The target is an HTH iclR-type domain-containing protein from bacteria.

Target sequence: MMATGRKPVHLEQRGGKSNRQRVWEAIRQQRSGLTCYDLARRARVTEATVRTYLQALINGGYLEAEPTDTPPSIGQTRPLRLIRDSGSEAPALKRDGTSCTQGLGTEAMWRALRILGETSAEELARYASAAVPTTTATAKSYLRFLALAGYVQVARRVGKPSRYRMVQARYSGPRPPMIQRTKQVYDPNLGKVVWAEAPEDHL

Starting minibinder sequence: MTKEERREKLEYLIDLAKFTADFIIYHIEILEEKRREFLRNGGKGEKEFRKFEKFVLDIIEIFIKKLIRVIREAKKYAQ

Modelled complex:
Amino acid sequence: MMATGRKPVHLEQRGGKSNRQRVWEAIRQQRSGLTCYDLARRARVTEATVRTYLQALINGGYLEAEPTDTPPSIGQTRPLRLIRDSGSEAPALKRDGTSCTQGLGTEAMWRALRILGETSAEELARYASAAVPTTTATAKSYLRFLALAGYVQVARRVGKPSRYRMVQARYSGPRPPMIQRTKQVYDPNLGKVVWAEAPEDHL
Amino acid sequence: MTKEERREKLEYLIDLAKFTADFIIYHIEILEEKRREFLRNGGKGEKEFRKFEKFVLDIIEIFIKKLIRVIREAKKYAQ
């Protein structure tokens, strides 16, 4: 029954996925014999957009030209194959193929926090530092705002570092809640702002 | 605890196990990428690479221990 909460396949394809994500999913599905034309059709993304992302993926070491017995003719491109499958999330890449590191520390902190269940800011920073160096101060800031938003309970200890515990009932999904410049917590799993700080006291 | 509550707890634990395993793989891939960089540079900076390698492997070990704990808990609710 369509009322059971599962989206039909065509609605899932429309469900807010970025062009990058749709292209990446098509790449992972086929894995070899990849051409810009076929990927553009499957992902419903323009060839120009696909070509740009494919070049970034080649530069980043995710794709390579397939070996061939004959040199390509002028004006022909070799099909590509997937040589590095980093998982379901599309790599966010600069044109030169290097990763956009924005948000990687936050993602690692969120994932580690869920797995550990309870942590100090120092421990969280350590566990988040493999991808991007994360300081204790950064982790403490994130944890403090998560606590203000109700995702985390804080256990303050006299003379000892505070412990931060994930509130299981408030776990919203695998994507990290993001602190906004205006001191809001946006949760992409829920598609909404879940908390905003009042800048001043008011009567 | 009701049968439904036990099923929900088991489903939660299985999801957490998958989530943990995915994060372990994430760290393995970071290590593989760093190793490829080390080799592309002709093995320069070996001491720094080995220090990073140990750091990441220590993290992976911690999450593997957590995964085992999650699975052991899930077994309690499987029957």

All structures and effects described here come from computation, and none has been measured by experiment.

Within the binder, the Asp58 to Glu change increases its predicted affinity for the target. Asp58, on the second helix, has no lasting partner, whereas Glu58 forms a salt bridge with the target's Arg126, probably because the extra methylene brings the charge within reach. This candidate becomes the parent, the design that further edits are made on and compared with.

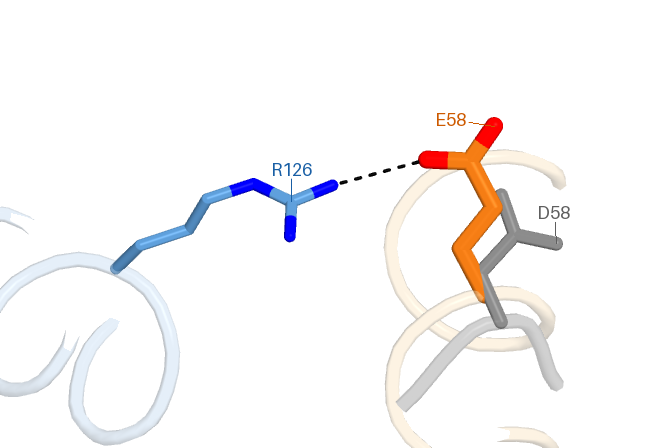
Asp58 to Glu beside the target's Arg126, with the old side chain gray, the new one orange and target residues blue. Throughout, dashed lines are the polar contacts of just the one model drawn; the text goes by what most predictions agree on, which may be fewer bonds.

Swap Phe19 to Tyr and Phe23 to Trp, both on the first helix, and the candidate ends up a weaker binder in the model. Tyr19 keeps the contacts with the target's Arg111, Arg114, Ile115 and Pro174, but Trp23 loses target Ala112, and the binder's Ile30 leaves target Ala130. The larger ring may sit poorly, though neither edit can be singled out. The parent stays.

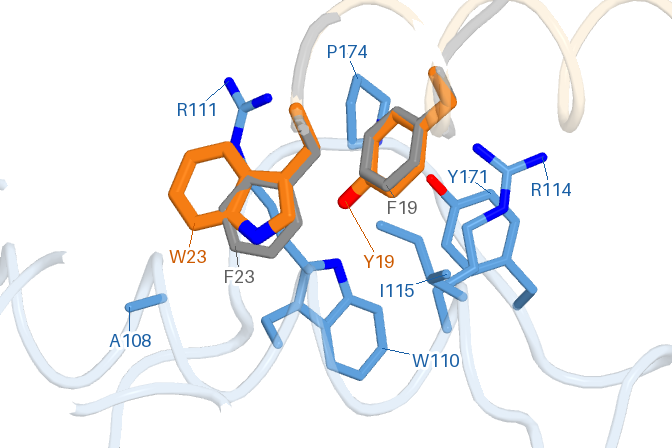
Phe19 to Tyr and Phe23 to Trp near the target's Ala108, Arg111, Arg114 and Ile115, with the parent overlaid on the new pose.

When introduced into this binder, Phe23 to Leu severely impairs predicted binding. Phe23 lies against the target's Ala108, Arg111, Ala112 and Ile115, and with leucine no reliable complex emerges. A smaller, branched side chain presumably cannot cover this helical surface as a flat ring does. The edit is dropped.

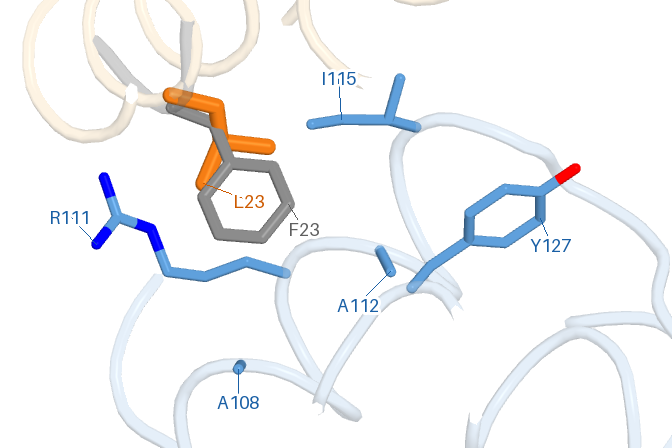
Phe23 to Leu, laid onto the parent's pose by the target's Ala108, Arg111, Ala112 and Ile115.

Within the second helix, the Phe55 to Leu change leaves computed affinity about the same. Leucine still rests on the target's Arg126 but gives up Ser129, while the binder's Ile30 loses target Ala130. A ring seems dispensable here, but with no gain the parent is retained.

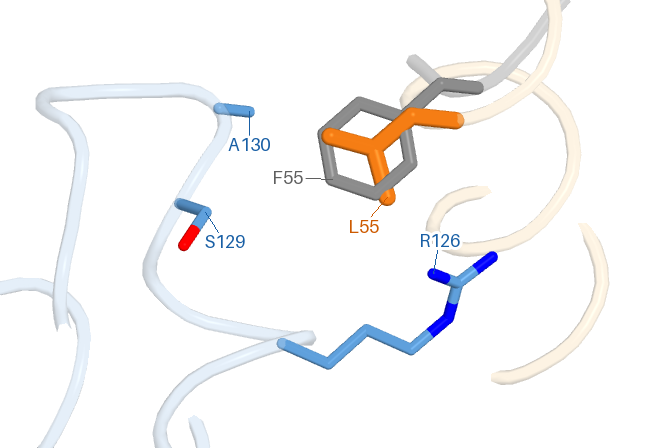
Phe55 to Leu beside the target's Arg126, Ser129 and Ala130.

Swap Phe55 to Asn and Ile59 to Asp, and the binder is predicted to end up far weaker. The old side chains cover the target's Arg126, Ser129 and Tyr127, while the polar pair yields no dependable placement. Burying polar groups there is probably costly, and neither edit is kept.

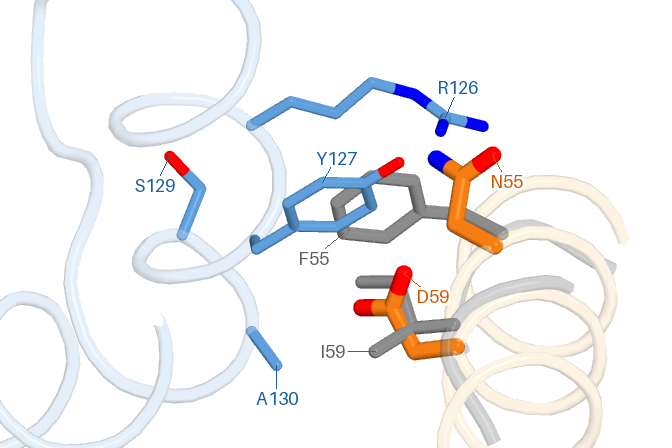
Phe55 to Asn and Ile59 to Asp, laid onto the parent's pose by the target's Arg126, Tyr127 and Ser129.

When introduced together, Ile30 to Trp and Glu58 to Gln greatly impair modelled binding. The binding geometry becomes uncertain. Tryptophan may be too bulky where Ile30 meets the target's Ala130 and Ala131, and glutamine lacks the charge for the bridge to target Arg126. Both are discarded.

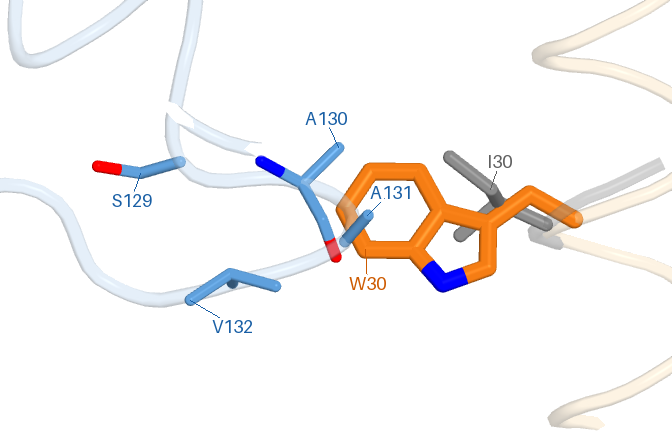
Ile30 to Trp, laid onto the parent's pose by the target's Ala130 and Ala131.

Within the binder, the Phe23 to Tyr and Phe55 to Leu changes increase predicted affinity, making a new parent. Tyr23 lies on the target's Arg111 and Ile115, releasing Ala108 and Ala112, and Leu55 holds target Arg126. The binder's Tyr26 gains target Glu89 as Ile30 slips from target Ala131. Since Leu55 alone is neutral, Tyr23 likely drives the gain, although its own contacts do not explain why.

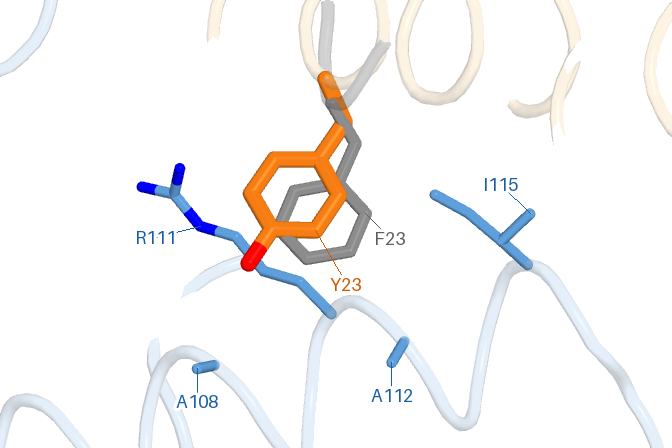
Phe23 to Tyr near the target's Arg111 and Ile115, with the earlier binder overlaid on the new pose.

Swap Phe19 to Asp and Ile30 to Thr, and the expected result is a much weaker binder. Asp19 trades broad packing for a salt bridge with the target's Arg114, and Thr30 finds no stable partner. New contacts appear elsewhere, but others vanish, including a hydrogen bond from the binder's Lys66 to the backbone of target Ile115. A charge pair may be poor compensation for a ring, and the parent stands.

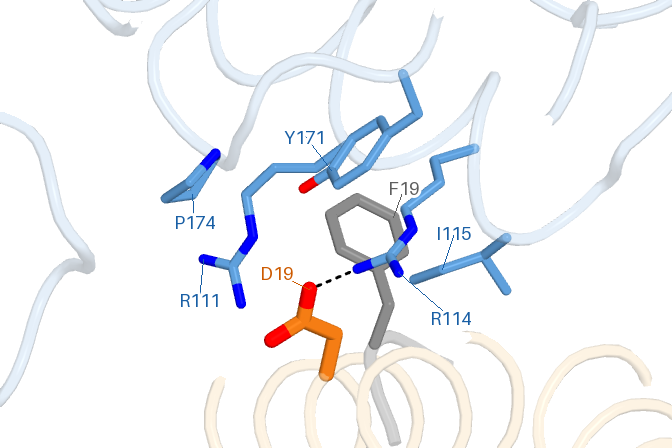
Phe19 to Asp among the target's Arg111, Arg114, Ile115 and Pro174.

When introduced into the first helix, Tyr26 to Thr and Ile30 to Thr improve predicted binding. Thr26 stays against the target's Glu89 and adds a hydrogen bond to it, while Thr30 gives up only a glancing touch on target Ala130 and Ala131. The new bond is a plausible cause, though it is not isolated. Both edits carry forward, and the tolerance of Thr30 points to Asp19 as the previous candidate's problem.

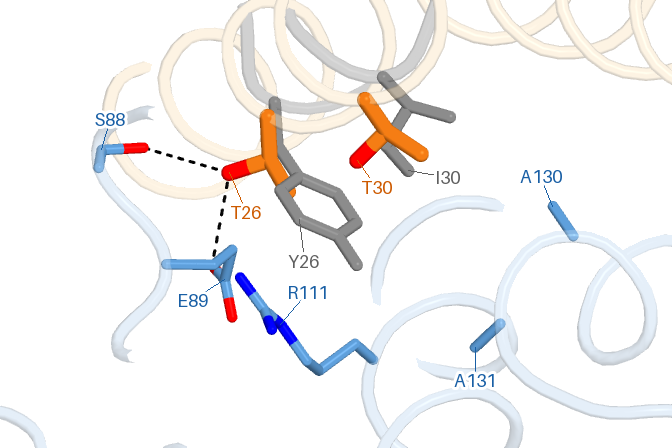
Tyr26 to Thr and Ile30 to Thr near the target's Glu89, Ala130 and Ala131.

Within this new parent, the Thr26 to Tyr and Leu55 to Met changes sharply decrease computed affinity. The hydrogen bond to the target's Glu89 disappears, and Met55 settles on target Ala130 instead of Arg126 and Ser129, which Leu55 touches in this parent. The binder's Phe63 also loses target Ala112. Either edit could be responsible, and both are set aside.

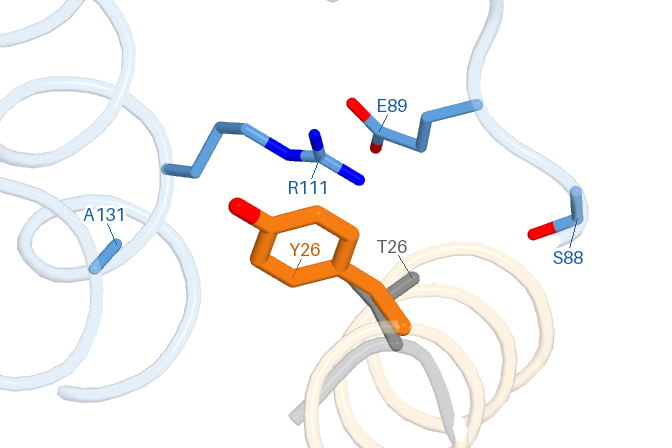
Thr26 to Tyr beside the target's Ser88 and Glu89.

Swap Leu16 to Tyr, on the first helix, and the binder ends up weaker by prediction. Leu16 touches the target's Arg114, whereas Tyr16 contacts both Arg114 and Ile115 and hydrogen bonds to their backbone. Elsewhere the binder's His27 gains target Ala130 and its Phe63 loses target Ala112, so the richer local contacts may come at a cost to the overall fit. Leu16 stays.

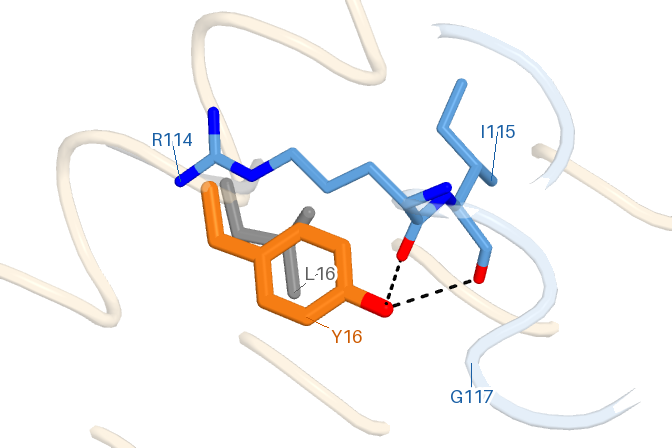
Leu16 to Tyr beside the target's Arg114, Ile115 and Gly117.

When introduced into the same helix, His27 to Val strongly impairs modelled binding. His27 only grazes the target's Ala130, yet the valine candidate cannot be placed with confidence. The contacts do not account for so large an effect. His27 is retained.

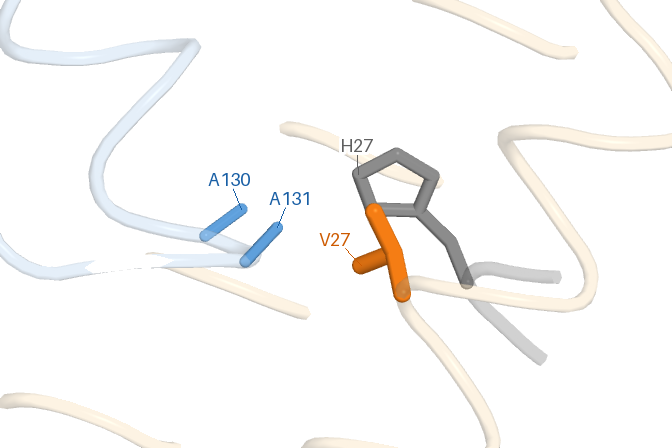
His27 to Val near the target's Ala130 and Ala131.

Within the binder, the Phe19 to Leu and Leu55 to Phe changes greatly decrease expected affinity and are not kept. No convincing complex forms. Because Phe and Leu performed alike at position 55 earlier, the likelier cause is removal of the ring that spans the target's Arg111, Arg114, Ile115 and Pro174.

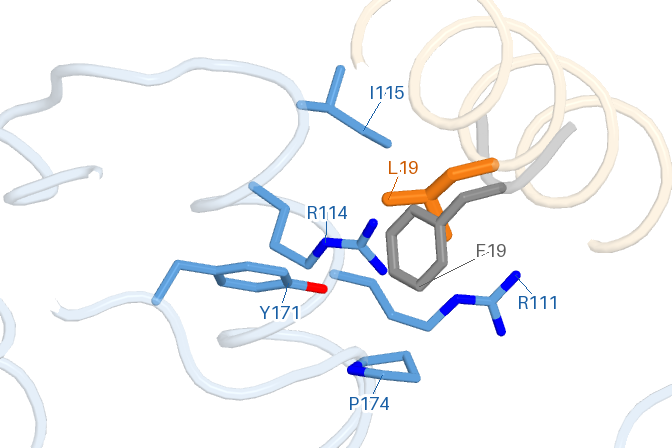
Phe19 to Leu among the target's Arg111, Arg114, Ile115 and Pro174.

Swap Phe19 to Glu and Glu33 to Arg, and the model gives a far weaker binder. Glu19 pairs with the target's Arg111 and still touches Ile115, but loses Arg114 and Pro174. Further along the first helix, Arg33 replaces a salt bridge to target Arg84 with a faint contact between like charges. Both edits plausibly hurt, and the parent is unchanged.

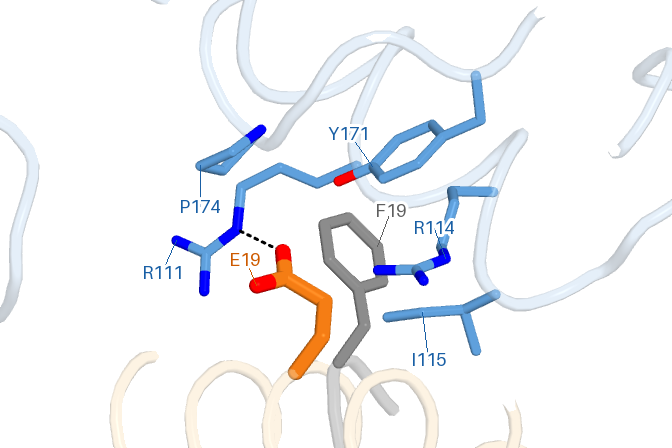
Phe19 to Glu near the target's Arg111, Arg114 and Ile115.

When introduced into this binder, Phe19 to Trp and Phe52 to Val severely impair predicted binding, leaving no trustworthy model of the complex. Tryptophan may be too large for the space among the target's Arg111, Arg114, Ile115 and Pro174, while valine, on the second helix, may be too short to reach target Ala130 as Phe52 does. The two effects cannot be separated, and neither edit is kept.

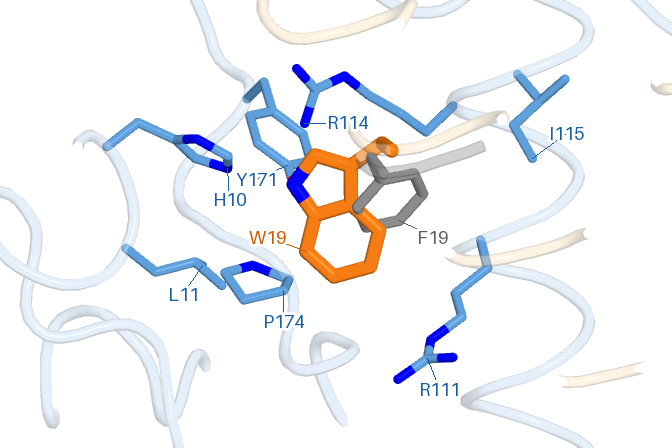
Phe19 to Trp among the target's Arg111, Arg114, Ile115 and Pro174.

Within the binder, the Tyr12 to Glu and Ile62 to Val changes increase computed affinity, and both are kept. Glu12, early in the first helix, preserves the contact with the target's Gln168 and adds a hydrogen bond. On the second helix, Val62 remains on target Tyr127, which the binder's Phe63 now touches again. The gain may reflect the new bond, an easier fit around the smaller valine, or both.

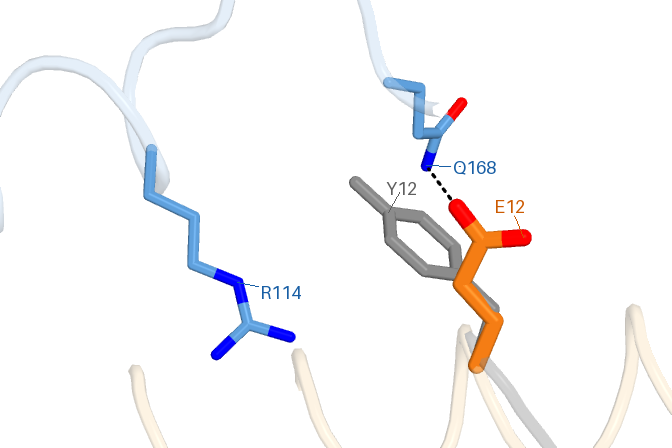
Tyr12 to Glu beside the target's Gln168 and Arg114.

This last candidate is the best overall, with a confidently modelled interface and far better predicted binding than the starting design. It carries Glu12, Tyr23, Thr26, Thr30, Leu55, Glu58 and Val62.

Final minibinder sequence: MTKEERREKLEELIDLAKFTADYIITHIETLEEKRREFLRNGGKGEKEFRKFEKLVLEIIEVFIKKLIRVIREAKKYAQ

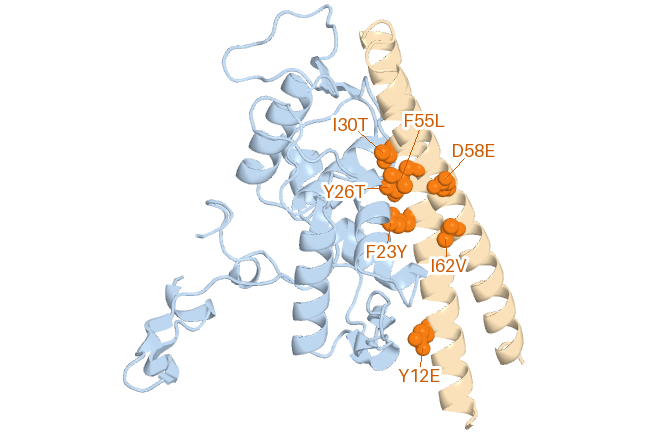
The whole final complex, with the target pale blue, the binder pale orange and the side chains that differ from the start as orange spheres.

Against this target, the predictions favor a binder built around aromatic rings at positions 19 and 23, lying on the target's Arg111 and Ile115. Position 19 does best as Phe, since every candidate that replaces it fares worse, though always alongside a second edit. Position 23 suits Tyr or Phe, but not Leu. On the second helix, the predictions favor nonpolar side chains at 52, 55, 59, 62 and 63, which together cover the target's Ile115, Leu116, Arg126, Tyr127 and Ala130.

Around this core, the favored design offers matched polar partners: acids at 15, 33 and 58 for the target's Arg114, Arg84 and Arg126, and hydrogen bonding side chains at 12 and 26 for its Gln168 and Glu89. Of these, only Glu58 is tested alone. The predictions argue against acids at the packing positions 19 and 59, Tyr at 16 and Val at 27, and, less directly, against Trp at 19, 23 or 30 and a positive charge at 33.